Biochemist: The target is an acyl carrier protein from Microbacteriaceae: MADRAQFLSFLEEILEAPGGSVAFESDLEELGWDSLSDLGFIAGVDERFGKTVDPERLAESETPNDLYTLVFG

The starting antibody Fv, numbered sequentially along each chain, is: VH: QVQLVQSGAEVKKPGASVKVSCKASGYTFTSYRIHWVRQAPGQGLEWMGWIDPESGDTNYAQKFQGRVTMTRDTSISTAYMELSRLRSDDTAVYYCARSRFDLFPRGFTIDQYWGQGTLVTVSS VL: DIQMTQSPSSLSASVGDRVTITCRASQSISFLLNWYQQKPGKAPKLLIYAASYLQSGVPSRFSGSGSGTDFTLTISSLQPEDFATYYCQQFYIYPWTFGQGTKVEIK

Computed backbone of the complex, before any changes:
């Protein structure tokens, strides 16, 4: 399993957000997560974690916890 | 300046093996996967697989599983693709390419560079 | 494996024409499609990534659209340097696969 802190840092990188600003219970929509964020997530998960993300399930995600579960489940 | 320089053209007989090299410069070699893509004369492009130079991990297209071996030597920033039990339909230009999404700092872009290609001819 | 089918296989056009090339995937690939240009004797060059994003350094006359199974590359005003073969490529699932190509020739 990936380090949970490492995963949140990855999401902050995608969002260009300050360190510590993303929590597992945060609302992705309020954080500004959009279709470009989806692309960054899909590509980054492949490149950094060696996992394939289902884009349709990604579209249903509402929180970083949902994203984590989608990848590491 | 990023460059990928491949080894020269080769002529092989059926049943032989070929090993194509791809020397990288102008960037941190271990930070980017190297993909291999081939193109038969007058035909389209065919993805063969990638190698992660840091770990040595590989991902091969099923079509080539058992015949292809991708390796690297990090001390000289060079990736290799070896294809065994060659047959005439393996005649193609073989490319290496570096491709990665750059997520930061200006939003999202792709960082992609290709080698010049290596013609491998398999003939009896 | 996901099959990528391009239309047309070739076309002839004049400088200044609007050119449209389509790509169909055998199953949904969401927006995970790239477009490449290749000139004879050269490596492919990435034009459009993720269906609609223009690669740095690529002229704005190139644009891409589509999602799911149907995708389009458009050249709004064809220039002499645009005569080449164009390939779509999906990156939804391994193995990554390319369309068979569309050759654009000067009329």
């Amino acid at each position: 399993m990936a380090d949970r802190a490492q995963f949140l840092s990855f999401l902050e990188e995608i969002l260009e957000a300050p360190g510590g600003s993303v929590a597992f219970e945060s609302d992705l929509e309020e954080l500004g997560w959009d279709s470009l964020s989806d692309l960054g997530f899909i590509a980054g998960v492949d490149e950094r974690f060696g996992k394939t993300v289902d884009p349709e399930r990604l579209a249903e995600s509402e929180t970083p916890n949902d994203l984590y579960t989608l990848v590491f489940g | 300046q990023v460059q990928l320089v491949q080894s020269g053209a080769e002529v092989k007989k059926p049943g032989a093996s070929v090993k194509v090299s791809c020397k990288a410069s102008g960037y941190t070699f271990t930070s980017y996967r190297i993909h291999w893509v081939r193109q038969a004369p007058g035909q389209g492009l065919e993805w063969m697989g990638w190698i992660d130079p840091e770990s040595g991990d590989t991902n091969y297209a099923q079509k080539f599983q058992g015949r292809v071996t991708m390796t690297r030597d990090t001390s000289i920033s060079t990736a290799y693709m070896e294809l065994s039990r060659l047959r005439s339909d393996d005649t193609a230009v073989y490319y290496c390419a570096r491709s990665r999404f750059d997520l930061f700092p200006r939003g999202f872009t792709i960082d992609q560079y290709w080698g010049q290609g290596t013609l491998v001819t398999v003939s009896s | 494996d996901i099959q990528m089918t391009q239309s047309p296989s070739s076309l002839s056009a004049s400088v200044g024409d609007r050119v449209t090339i389509t790509c169909r995937a055998s199953q949904s690939i969401s927006f995970l499609l790239n477009w490449y240009q290749q000139k004879p004797g050269k490596a492919p060059k990435l034009l459009i990534y993720a269906a609609s994003y223009l690669q740095s350094g690529v002229p704005s006359r190139f644009s891409g659209s589509g999602s799911g199974t149907d995708f389009t590359l458009t050249i709004s005003s064809l220039q002499p340097e645009d005569f080449a073969t164009y390939y779509c490529q999906q990156f939804y699932i391994y193995p990554w696969t390319f369309g068979q190509g569309t050759k654009v020739e000067i009329k």

Every structure and effect on binding here comes from computation, not experiment.

Would VH R33->N + VH P105->S + VL F31->Y be considered affinity-maturing?

Structural biologist: No, predicted affinity erodes sharply. VH R33 originally makes a salt bridge and a backbone hydrogen bond to target D46, VH P105 grazes target E16, and VL F31 rests on target L39. The mutant cannot be placed reliably. Neutral asparagine cannot keep the salt bridge, a plausible cause, though no swap is isolated.

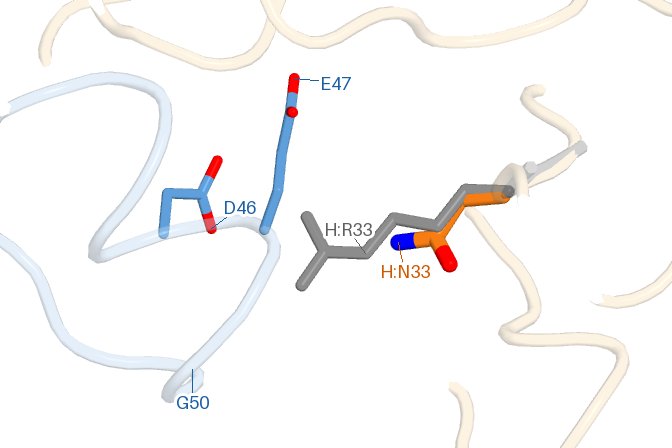
VH R33->N near target D46, E47 and G50, with the old side chain gray, the new orange and the target blue. Throughout, dashed lines are the polar contacts of just the one model drawn; some don't hold up in repeat predictions, and the text doesn't count them.

Biochemist: Explain what VL L32->A + VL Y53->D does to binding.

Structural biologist: It severely impairs predicted binding. VL L32 and Y53 cover target I42 and L36, respectively. No trustworthy pose remains, but shrinking one side chain and charging the other probably suits this hydrophobic surface poorly.

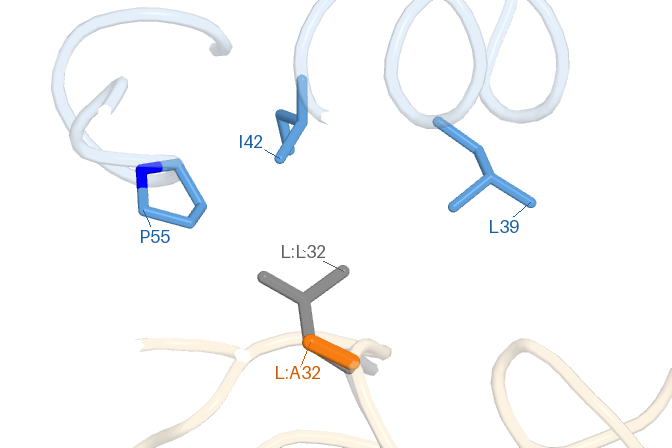
VL L32->A beside target L39, I42 and P55.

Biochemist: Does VH P105->R + VL I93->D + VL W96->R hurt binding?

Structural biologist: No, it is predicted to help, and this mutant becomes the incumbent, the design that further swaps build on. VL W96 only brushes target D46, whereas arginine forms a salt bridge there, my likeliest explanation. VL D93 gains a faint touch on target T52, and VH R105 loses proline's marginal contact with target E16.

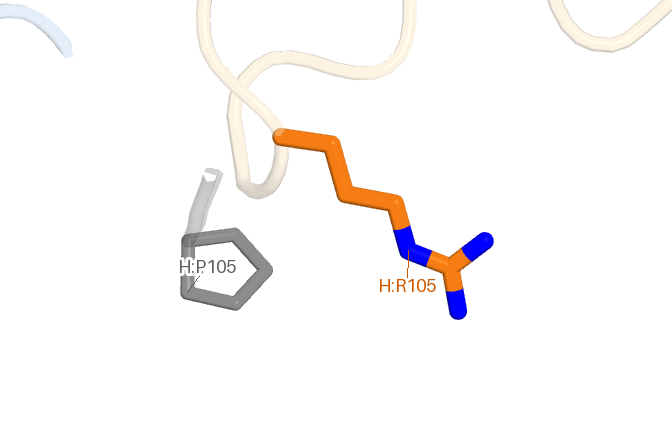
VH P105->R, with no target residue near enough to draw.

Biochemist: Would VH S31->D + VL Y92->K mature affinity?

Structural biologist: Yes, computed affinity improves, and both swaps are kept. VH position 31 has no stable contact either way, while VL K92 trades tyrosine's packing against target P55 for glancing contact with target T52 and P55. VL Y53 gains a hydrogen bond to target S35, but the swapped residues' contacts don't explain the improvement.

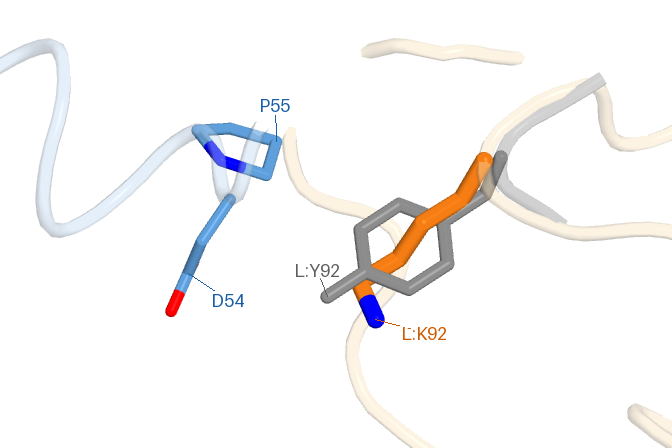
VL Y92->K beside target D54 and P55.

Biochemist: What does VL L32->Q + VL R96->N do to binding?

Structural biologist: It greatly impairs modelled binding, leaving no dependable pose. Glutamine puts a polar amide where leucine meets target I42, and asparagine gives up the salt bridge to target D46. Either loss could be responsible.

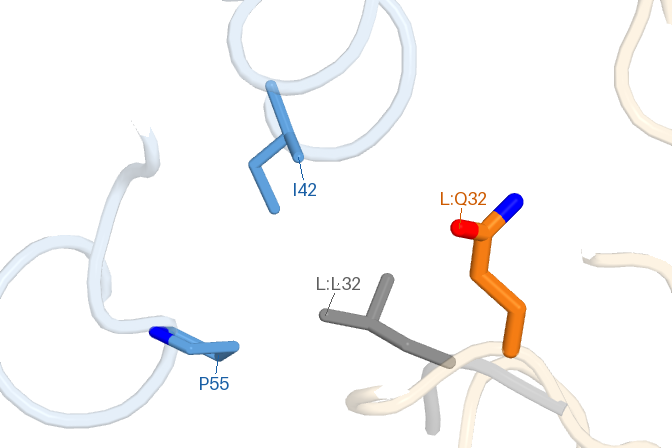
VL L32->Q beside target I42 and P55.

Biochemist: Does VH R33->I + VL Y49->L hurt binding?

Structural biologist: Yes, it hurts predicted binding. VH I33 loses arginine's bonds to target D46. In a shifted pose, it lies against target E47 through G50, with a backbone hydrogen bond to E47. VL L49 still covers target L39, as tyrosine does, so I suspect the lost charge pair.

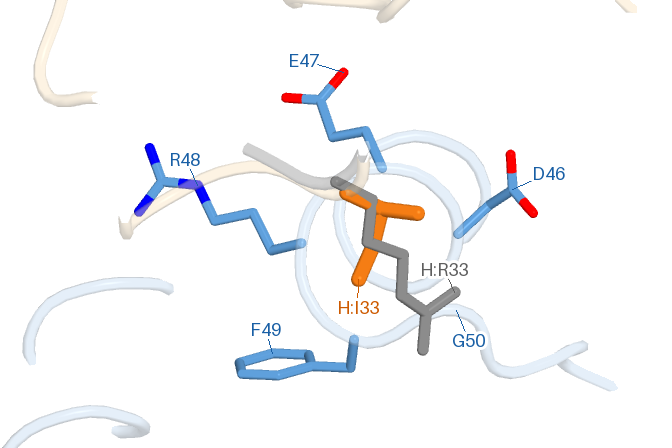
VH R33->I alongside target D46 through G50.

Biochemist: Would VH R100->N + VL Y94->R count as affinity-maturing?

Structural biologist: No, expected affinity drops steeply. In the incumbent, VH R100 forms a salt bridge with target E47, despite sitting near like-charged target R48, and VL Y94 packs against and hydrogen-bonds to target D46. The mutant's placement is uncertain, but another arginine may crowd the positive charges already around D46.

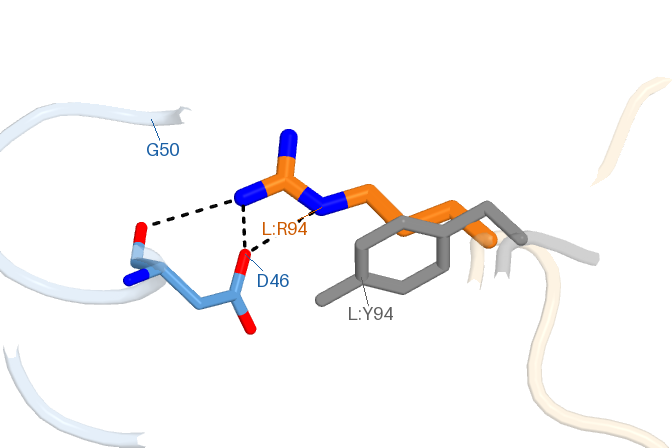
VL Y94->R near target D46 and G50.

Biochemist: Explain what VL F31->S + VL F91->W does.

Structural biologist: It enhances predicted binding, giving a new incumbent. VL S31 gives up phenylalanine's contacts with target L39 and I42, while VL W91, in CDR-L3, keeps its predecessor's contact with L39. VL Y53 replaces VL Y49 against that same leucine. The larger indole may fill this hydrophobic area better, though either swap could contribute.

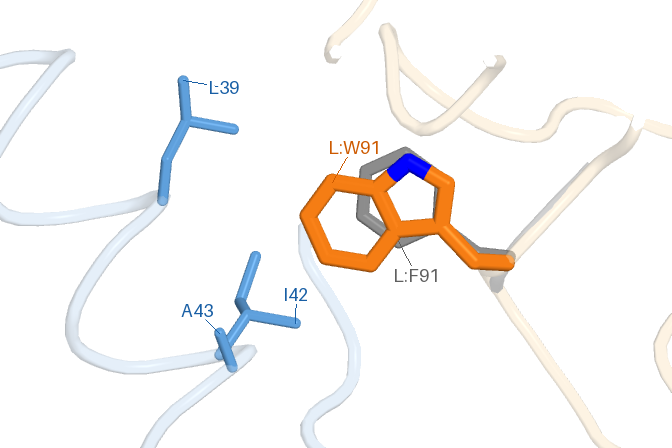
VL F91->W beside target L39, I42 and A43.

Biochemist: Does VL S31->F + VL L32->Y + VL K92->Q hurt binding?

Structural biologist: Yes, predicted binding suffers badly, with no convincing pose. Beforehand, VL S31 has no lasting contact, VL L32 sits against target I42, and VL K92 skims target T52 and P55. Earlier incumbents accommodate VL F31, so a poor fit of tyrosine against I42 seems likelier.

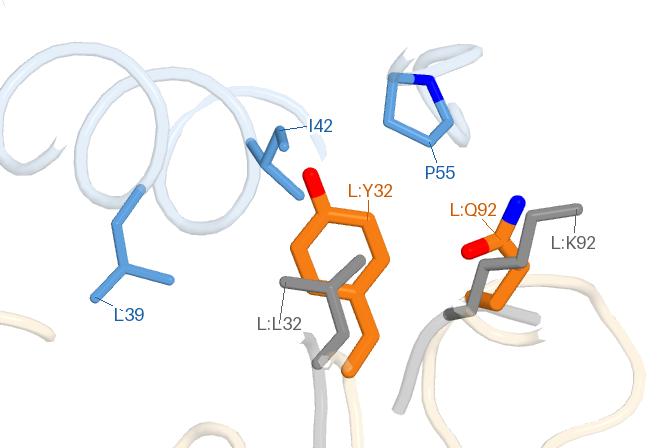
VL L32->Y + VL K92->Q near target L39, I42 and P55.

Biochemist: Is VH L103->R + VL D93->Y an affinity-maturing change?

Structural biologist: No, it heavily erodes computed affinity. VH L103, in CDR-H3, lies on target G40, while VL D93 hardly reaches target T52. Glycine leaves the helix surface open to close nonpolar packing, which arginine may disrupt, although there is no reliable pose to check.

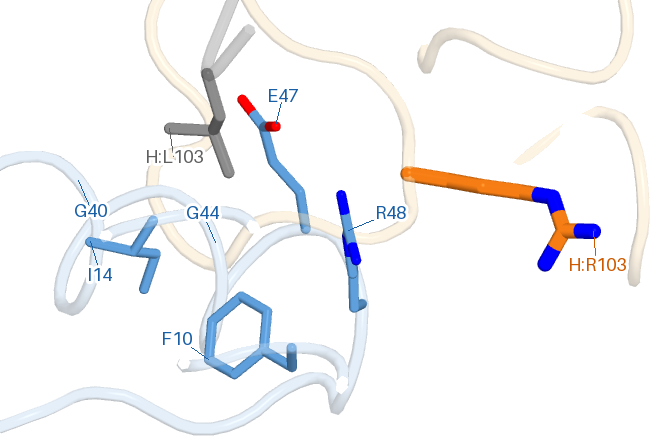
VH L103->R with target F10, I14, G40 and nearby residues.

Biochemist: What does VH R100->W + VH F108->E + VL L32->F do to binding?

Structural biologist: It strongly impairs predicted binding, and the new contacts are unresolved. Removing VH R100 might ease repulsion from target R48. However, glutamate brings charge to where VH F108 covers target L36 and G40, and phenylalanine may fit target I42 less well than VL L32 does.

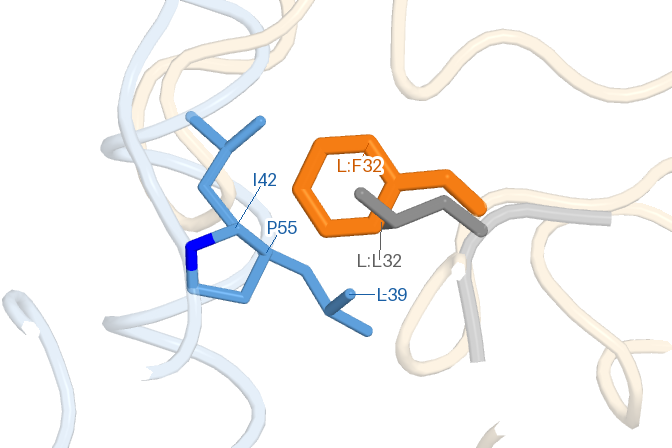
VL L32->F beside target L39, I42 and P55.

Biochemist: Does VH R33->W + VL D93->N hurt binding?

Structural biologist: Yes, modelled binding is far worse, and no credible pose emerges. VL D93 merely grazes target T52, so suspicion falls on losing VH R33, whose salt bridge to target D46 tryptophan cannot reproduce.

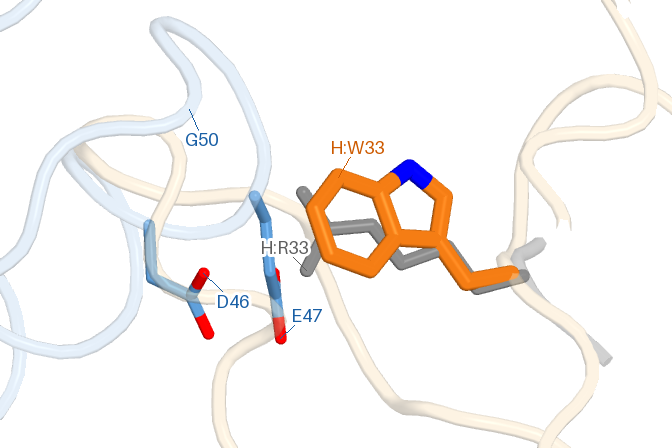
VH R33->W near target D46, E47 and G50.

Biochemist: Would VH R105->N + VL Y53->I mature affinity?

Structural biologist: No, predicted affinity stays about flat, and the incumbent stands. Either residue at VH 105 just brushes target E16. VL I53 touches target L36 and L39 more lightly than tyrosine, suggesting this position tolerates a smaller hydrophobic side chain.

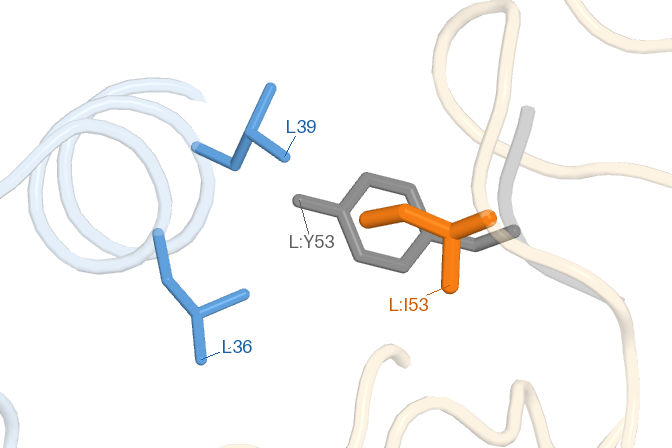
VL Y53->I beside target L36 and L39.

Biochemist: Explain what VH R106->G + VH F108->L + VL S52->D does to binding.

Structural biologist: It enhances computed binding, and all three swaps carry forward. VH L108 covers target L36 and L39, where phenylalanine covers L36 and G40. VH G106 grazes target E16, whereas arginine has no stable contact, and VL 52 has none either way. VH R105 now packs against target E16, and VL W91 against target A43. Flexible glycine and smaller leucine may let CDR-H3 settle closer, but the credit cannot be divided.

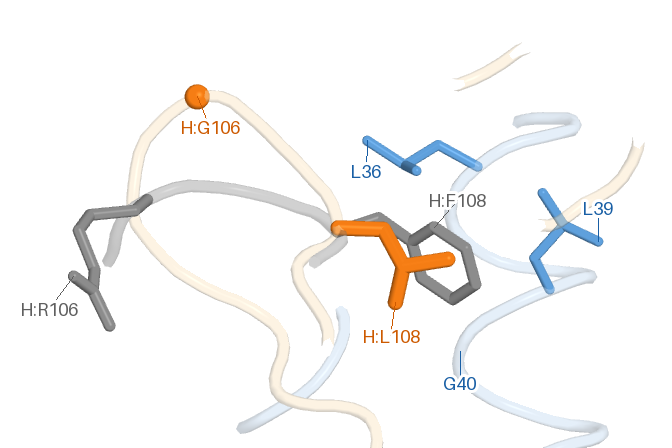
VH F108->L + VH R106->G near target L36, L39 and G40.

Biochemist: Does VH R105->G + VH G107->T + VL S31->F hurt binding?

Structural biologist: Yes, it weakens predicted binding. VH G105 retains the backbone hydrogen bond to target E16 but loses arginine's packing, and VH T107 loses glycine's light touch on target L36. VL F31 reaches target I42, where serine only skims target L39. The pose moves and VH R33 loses its salt bridge to target D46, which may outweigh the added packing.

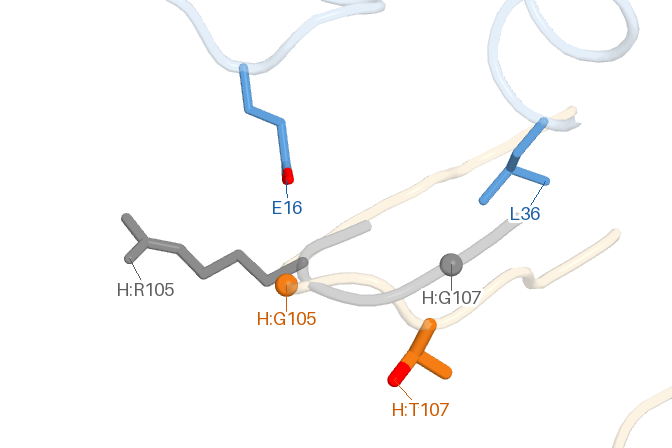
VH R105->G + VH G107->T near target E16 and L36.

Biochemist: Would VH F101->D + VL S30->R be considered affinity-maturing?

Structural biologist: No, expected affinity falls dramatically. VH F101 rests on target A43 and hydrogen-bonds through its backbone to target E47, while VL S30 sits against target P55. Without a trustworthy pose, I can only infer that E47 repels the aspartate or that arginine is too bulky beside P55.

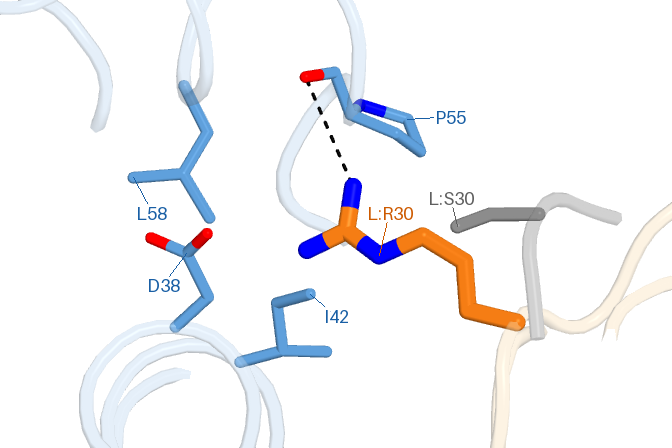
VL S30->R near target D38, I42, P55 and L58.

Biochemist: Which design comes out best?

Structural biologist: The incumbent carrying VH S31->D + P105->R + R106->G + F108->L and VL F31->S + S52->D + F91->W + Y92->K + I93->D + W96->R. Its predicted binding is far better than the starting design's, with a confidently modelled interface: VH: QVQLVQSGAEVKKPGASVKVSCKASGYTFTDYRIHWVRQAPGQGLEWMGWIDPESGDTNYAQKFQGRVTMTRDTSISTAYMELSRLRSDDTAVYYCARSRFDLFRGGLTIDQYWGQGTLVTVSS VL: DIQMTQSPSSLSASVGDRVTITCRASQSISSLLNWYQQKPGKAPKLLIYAADYLQSGVPSRFSGSGSGTDFTLTISSLQPEDFATYYCQQWKDYPRTFGQGTKVEIK

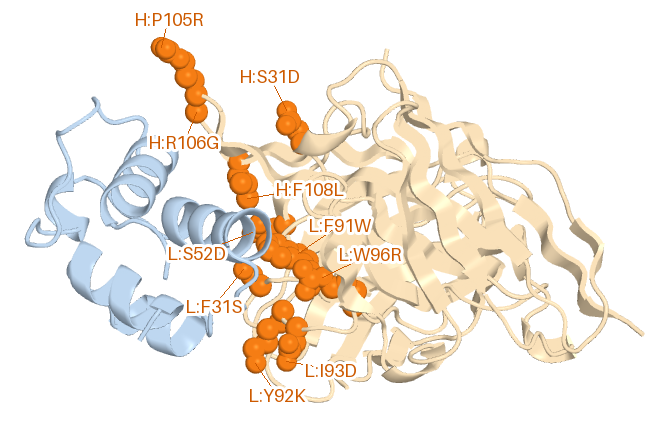
The final complex, with the target pale blue, the binder pale orange and changed side chains as orange spheres.

Biochemist: What does this target want from a binder?

Structural biologist: The predictions favor surrounding target D46 with arginines at VH 33 and VL 96 and a hydrogen-bonding tyrosine at VL 94. Along the target helix from L36 to A43, they favor hydrophobic cover: leucines at VL 32, VH 103 and VH 108, aromatics at VH 101 and VL 91, and tyrosine or perhaps isoleucine at VL 53. VH R105, followed by glycines, adds contact with target E16, and the small VL S30 meets target P55.

They disfavor removing the partners of target D46, putting charges on the hydrophobic patch, and replacing VL L32, where mutants with smaller, polar or aromatic residues all fare far worse. Since the swaps always come in groups, each single-position preference remains an inference.